# Shaping a nanobody against a bacterial single-stranded DNA-binding protein

The target is the SSB domain of the *Bordetella bronchiseptica* single-stranded DNA-binding protein. Its site has two main parts: a strand-and-loop segment with an exposed tyrosine, and a helix bearing glutamates.

Target sequence: VNKVILVGNLGRDPEVRYSPDGAAICNVSIATTSQWKDKASGERREETEWHRVVMYNRLAEIAGEYLKKGRSVYIEGRLKTRKWQDKDTGADRYSTEIVADQMQMLG

Starting nanobody: QLQLVESGGGLVQAGGSLRLSCTASGSADNMGWFRQGPGKEREFVAVILRSAGRAYYVDSVKGRFTISRDNAKNTLYLQMNSLKSEDTAVYYCAAMEYEGNYLDTYWGKGTRVTVSS

Co-folded model of the target and the binder:
Amino acid sequence: VNKVILVGNLGRDPEVRYSPDGAAICNVSIATTSQWKDKASGERREETEWHRVVMYNRLAEIAGEYLKKGRSVYIEGRLKTRKWQDKDTGADRYSTEIVADQMQMLG
Amino acid sequence: QLQLVESGGGLVQAGGSLRLSCTASGSADNMGWFRQGPGKEREFVAVILRSAGRAYYVDSVKGRFTISRDNAKNTLYLQMNSLKSEDTAVYYCAAMEYEGNYLDTYWGKGTRVTVSS
């Protein structure tokens, strides 16, 4: 099973672009924040993880119309890792994205 | 099957204007303009959404081109102002239909725009 579920906040306003075939594409960054208390020190700790999320077609257009920086969202999708080459070094590089199947605005 | 007929292409001097039209045989979720320059791949130019009326443009044409549609006539327009030589291309009308997450795109035959210096 390849399933990702996120509840988090947009890092910036979404931008929608279109492929040569007419597919709408929207890439966003979603922040999730974990909080806990450090057992040794008693201090509250916080950690933010950023997730690369891609939405296509109808989801992408909804994102462009209604989402804004800071908005809370529910995302359901799958992981996809793509390979690309660094133009300067020729080295293989990998990026892991979440391809969204569903999105709901929260709040 | 949607059919699309473009018109309005031609020869124009740099800095000039043209208005493209496209008549569709039926309605579609989105309609847009794409173009293919000499020796280049087809690229997105502009799209207008049916439900919200929102338009999106490629950066190189923002502020110069305006897309619009008349839903009663199933007609799409592209007003092209301040034309540059790099705008020379065959311009294709497209209609995009969503069926769930599936996309069908229907293409016109294209109309040639030539911008002379």

At the start, binder Phe44 and Val47 rest on target Tyr18, while binder Leu49 and Tyr98 meet the helix at Glu61. All structures and binding effects here are computed rather than measured. Each nanobody mutant is compared with the incumbent, the best design so far.

## Along the acidic helix

N30S is predicted to improve binding and becomes the incumbent. Serine keeps the hydrogen bond that asparagine makes to target Glu61, using a shorter side chain. Elsewhere, binder Phe34 shifts from target Pro20 to Tyr18, and binder Arg42 loses its salt bridge to target Asp21. No single contact clearly explains the gain.

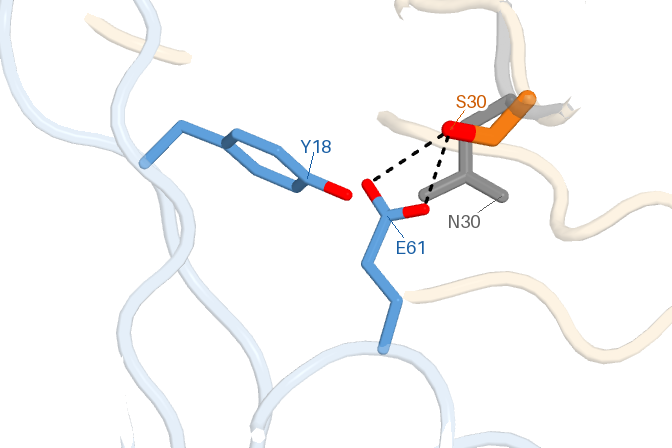
N30S near target Tyr18 and Glu61, with the old binder overlaid on the new pose, the old side chain gray, the new one orange and target residues blue. In every panel, a dashed line is a polar contact in that particular model; the text goes by what most predictions agree on, which may be fewer bonds.

R54M with Y98W makes predicted binding far weaker. In the incumbent, Arg54 hydrogen-bonds to the target backbone at Gly64, Glu65 and Leu67, while Tyr98 lies against target Asn57, Arg58 and Glu61 and hydrogen-bonds to the last. The mutant has no reliable pose, and neither mutation can be blamed alone.

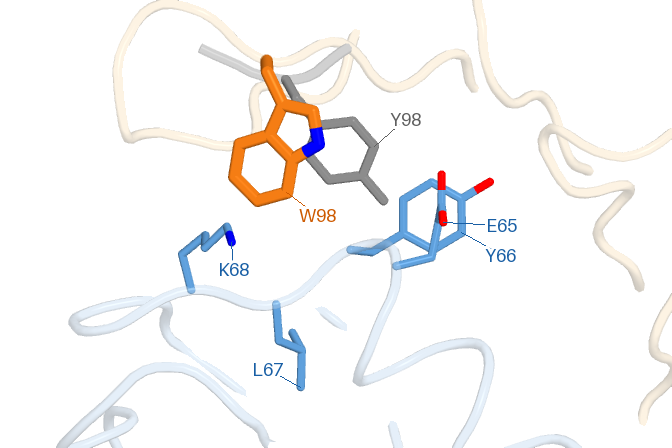
Y98W in overlay, with target Glu65, Tyr66, Leu67 and Lys68.

R54T leaves predicted binding about the same and is not kept. Threonine only grazes target Gly64 and Glu65, giving up arginine's backbone hydrogen bonds. Those bonds may be dispensable, or the returning salt bridge from binder Arg42 to target Asp21 may compensate.

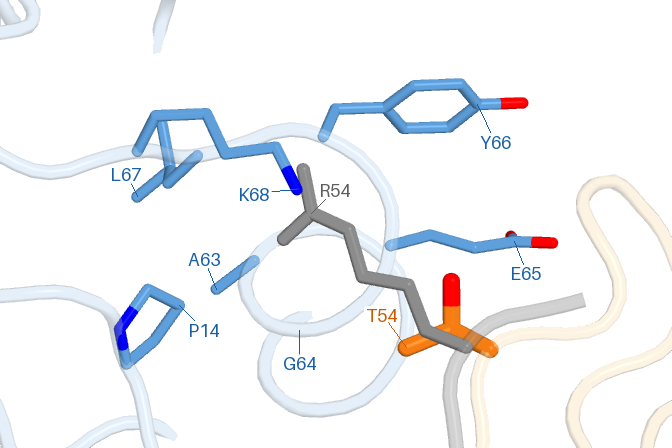
R54T beside target Gly64, Glu65 and Leu67.

S30N with A52G comes out behind in the prediction. Binder position 30 still bonds to target Glu61, but Gly52 loses alanine's packing and backbone hydrogen bond with target Glu65. Undoing the earlier serine gain could account for the drop, so glycine is not necessarily at fault.

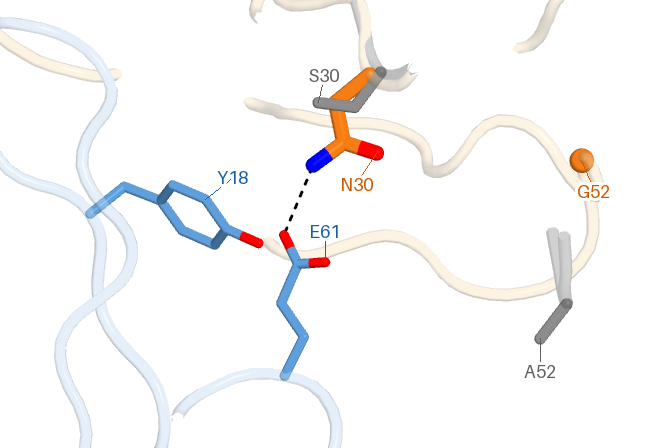
S30N and A52G in overlay, with target Tyr18 and Glu61.

L49R is predicted to impair binding. Leucine lies against target Glu61, Gly64 and Glu65; arginine forms salt bridges with both glutamates but packs only against Glu61. A likely lesson is that exposed charge pairs, which compete with water, need not repay the loss of a snug nonpolar fit.

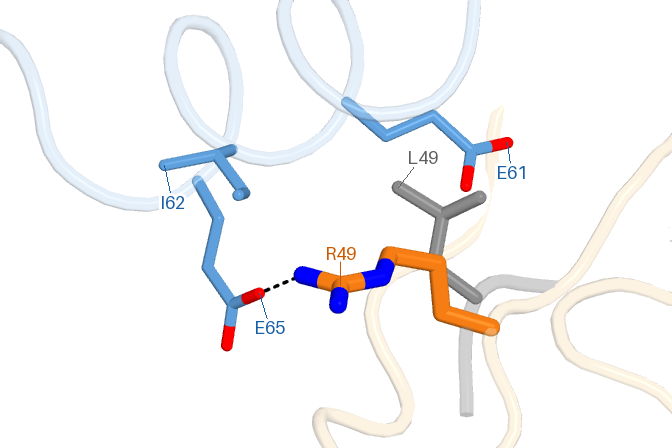
L49R in overlay, with target Glu61, Ile62 and Glu65.

## Between target Tyr18 and the helix

For Y56V, the predicted effect is negative. The binder's tyrosine spans target Glu15, Val16 and Gly64, hydrogen-bonding to the Gly64 backbone. Valine merely brushes target Val16 and Tyr18, and seems too short to connect the two parts of the site.

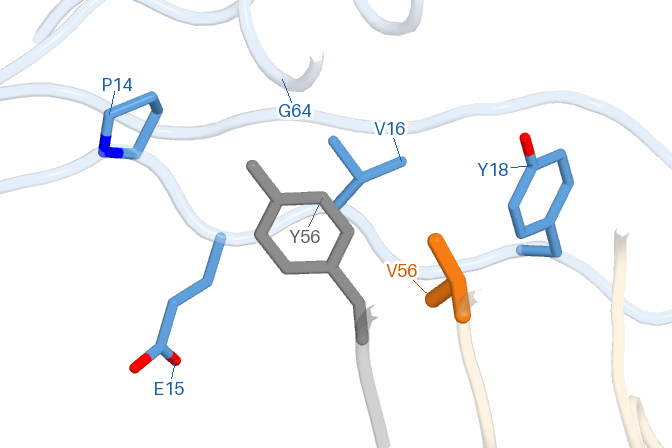
Y56V among target Glu15, Val16, Tyr18 and Gly64.

V47W falls far behind in the prediction. Valine sits against target Tyr18, whereas the tryptophan mutant cannot be placed with confidence. The large indole plausibly crowds a spot suited to a compact side chain.

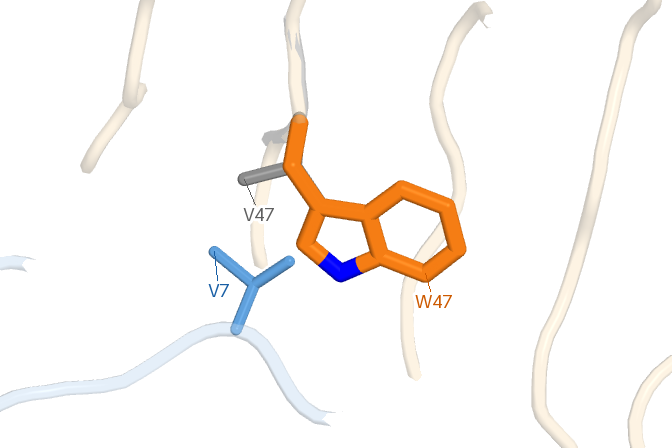
V47W in overlay, with target Val7.

With R54W, predicted binding is essentially unchanged, so arginine stays. Tryptophan retains a hydrogen bond to the target's Gly64 backbone and lies across Val16, Gly64 and Glu65, perhaps trading polar contacts for packing of similar worth.

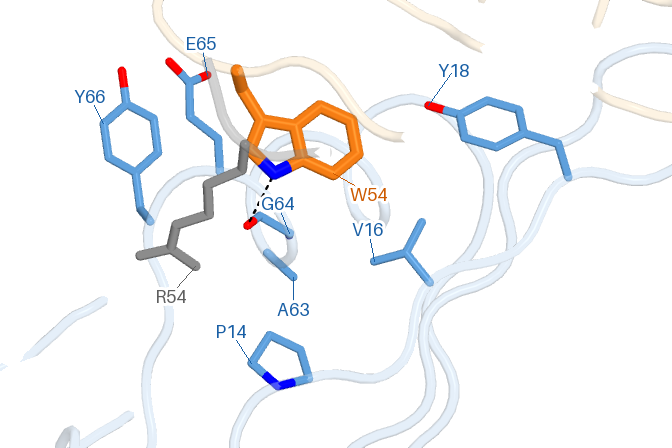
R54W with target Val16, Gly64 and Glu65.

Y56N with Y98Q has a strongly negative predicted effect. Small amides replace the binder rings that cover target Val16 and Gly64 on one side and Asn57, Arg58 and Glu61 on the other. No dependable pose emerges. Lost aromatic surface is a plausible cause, though the two mutations' shares are unknown.

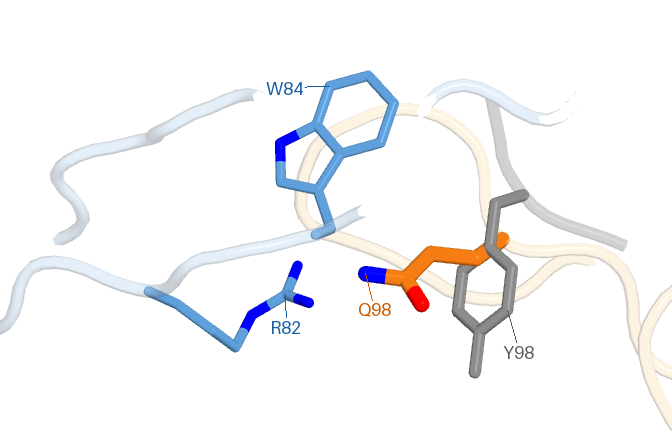
Y98Q in overlay, with target Arg82 and Trp84.

## The helix face and the neighboring loop

Predicted binding is weaker with S30Y. Tyrosine leans on target Glu61 without serine's hydrogen bond, and binder Leu49 loses its packing on target Glu61 and Gly64. Binder Arg50 gains contacts with target Glu65 and Tyr66, but these apparently do not offset the disturbance.

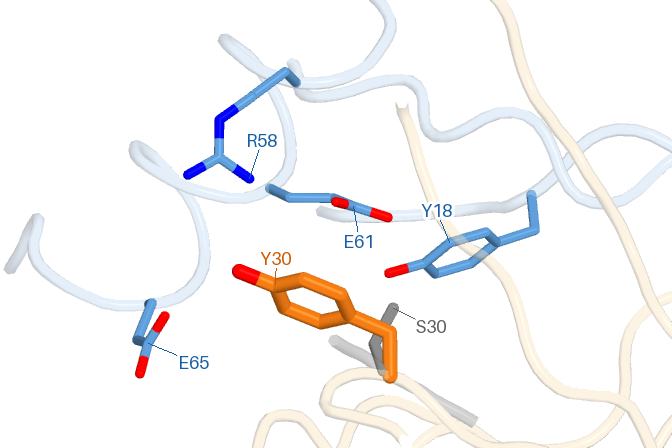
S30Y with target Tyr18, Arg58, Glu61 and Glu65.

R54L comes out level in the prediction and is set aside. Leucine touches target Glu65 and makes none of arginine's backbone hydrogen bonds, further suggesting that the interface can do without them.

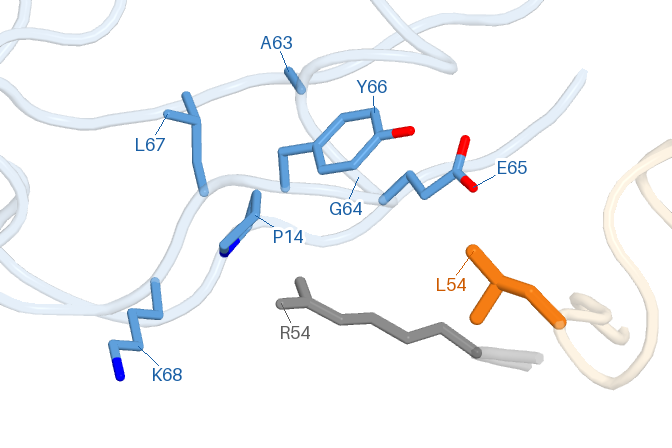
R54L beside target Gly64, Glu65 and Tyr66.

The predicted effect of M96H is neutral, and methionine remains. Both side chains contact target Tyr18. Histidine adds a hydrogen bond to the target's Gly22 backbone, but binder Trp107 loses contact with target Asp21, so the changes may cancel.

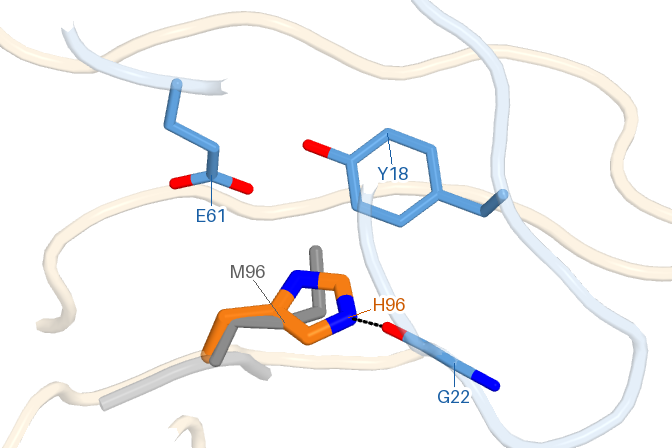
M96H with target Tyr18, Gly22 and Glu61.

## Target Glu65 and the rim of the interface

A52G with Y102D is predicted to improve binding slightly, and both enter the incumbent. Gly52 gives up alanine's contacts with target Glu65, and binder position 102 has no stable target contact before or after. Binder Phe34 regains target Pro20, and binder Arg42 its salt bridge to target Asp21, but those shifts also occur in losing mutants. The contacts leave this small gain unexplained.

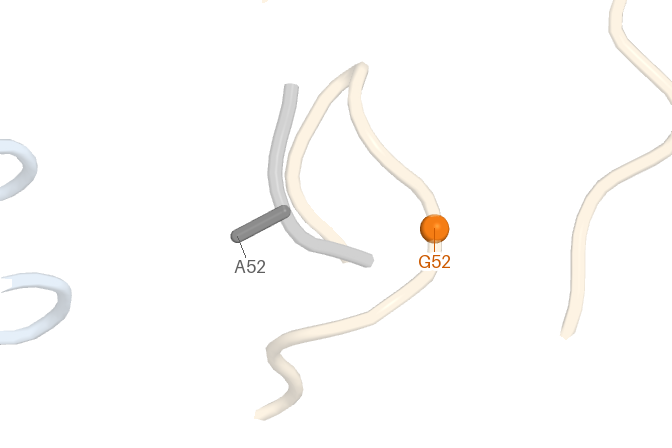
A52G in overlay, with no target residue near enough to draw.

R54T with E97N comes out ahead in the prediction, and both are carried forward. In this background, Arg54 bonds only to the target's Gly64 backbone, whereas Thr54 packs against target Glu65 and hydrogen-bonds to it. Binder position 97 makes no lasting target contact either way. A hydroxyl suits a glutamate partner, but R54T alone was neutral earlier, so the gain could reflect E97N, the changed background or a combination.

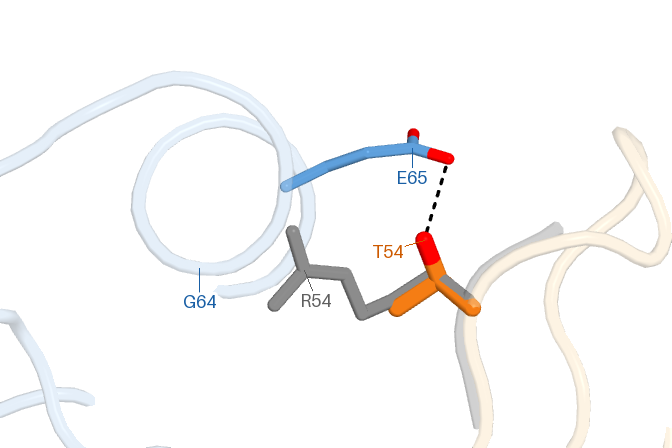
R54T with target Gly64 and Glu65.

A55T with D104N makes no appreciable difference to predicted binding, and the incumbent stands. Neither binder position engages the target steadily, before or after, which fits the outcome.

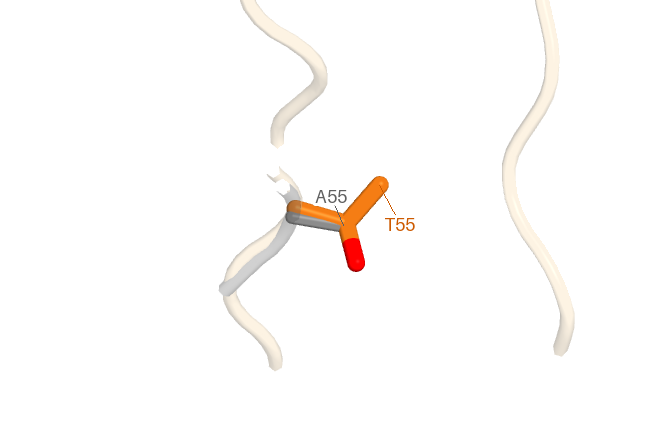
A55T, with no target residue near enough to draw.

T54N is predicted to impair binding. Asparagine still touches target Glu65 but loses threonine's hydrogen bond. That bond may matter in this background, even though an earlier incumbent tolerates quite different side chains here.

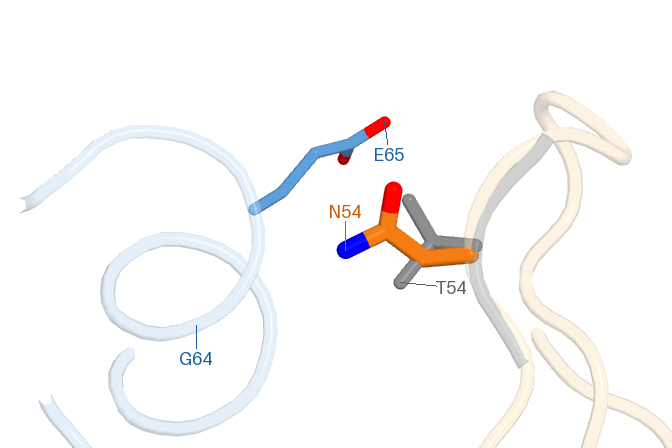
T54N with target Gly64 and Glu65.

## What this target wants from a binder

The best design carries N30S, A52G, R54T, E97N and Y102D. Its predicted binding is far stronger than the starting nanobody's, and its interface is modelled with confidence.

Final sequence: QLQLVESGGGLVQAGGSLRLSCTASGSADSMGWFRQGPGKEREFVAVILRSGGTAYYVDSVKGRFTISRDNAKNTLYLQMNSLKSEDTAVYYCAAMNYEGNDLDTYWGKGTRVTVSS

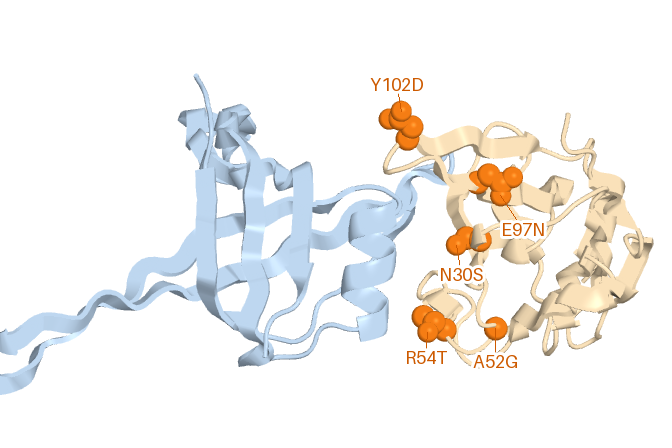
The final complex, with the target pale blue, the binder pale orange and side chains that differ from the start as orange spheres.

On the strand-and-loop segment, the predictions favor nonpolar cover: binder Phe44 and a compact Val47 on target Tyr18, and binder Phe34 on target Pro20 and Gly22. Binder Arg42, Thr105 and Trp107 surround target Asp21, and binder Asn101 bonds to the target backbone where the helix begins. Of these, only position 47 is tested by mutation.

Along the helix, they favor a small hydrogen-bonding serine at binder position 30 for target Glu61, and leucine at 49 against both glutamates. They also favor keeping the binder's tyrosines at 56 and 98, though the evidence for 98 comes only from double mutants. Binder position 54 is more forgiving, with threonine preferred over asparagine beside target Glu65 in the final setting.

The predictions argue against bulky rings at binder positions 30 and 47, against shrinking the tyrosine at 56, and against replacing Leu49 with arginine simply because the helix is acidic.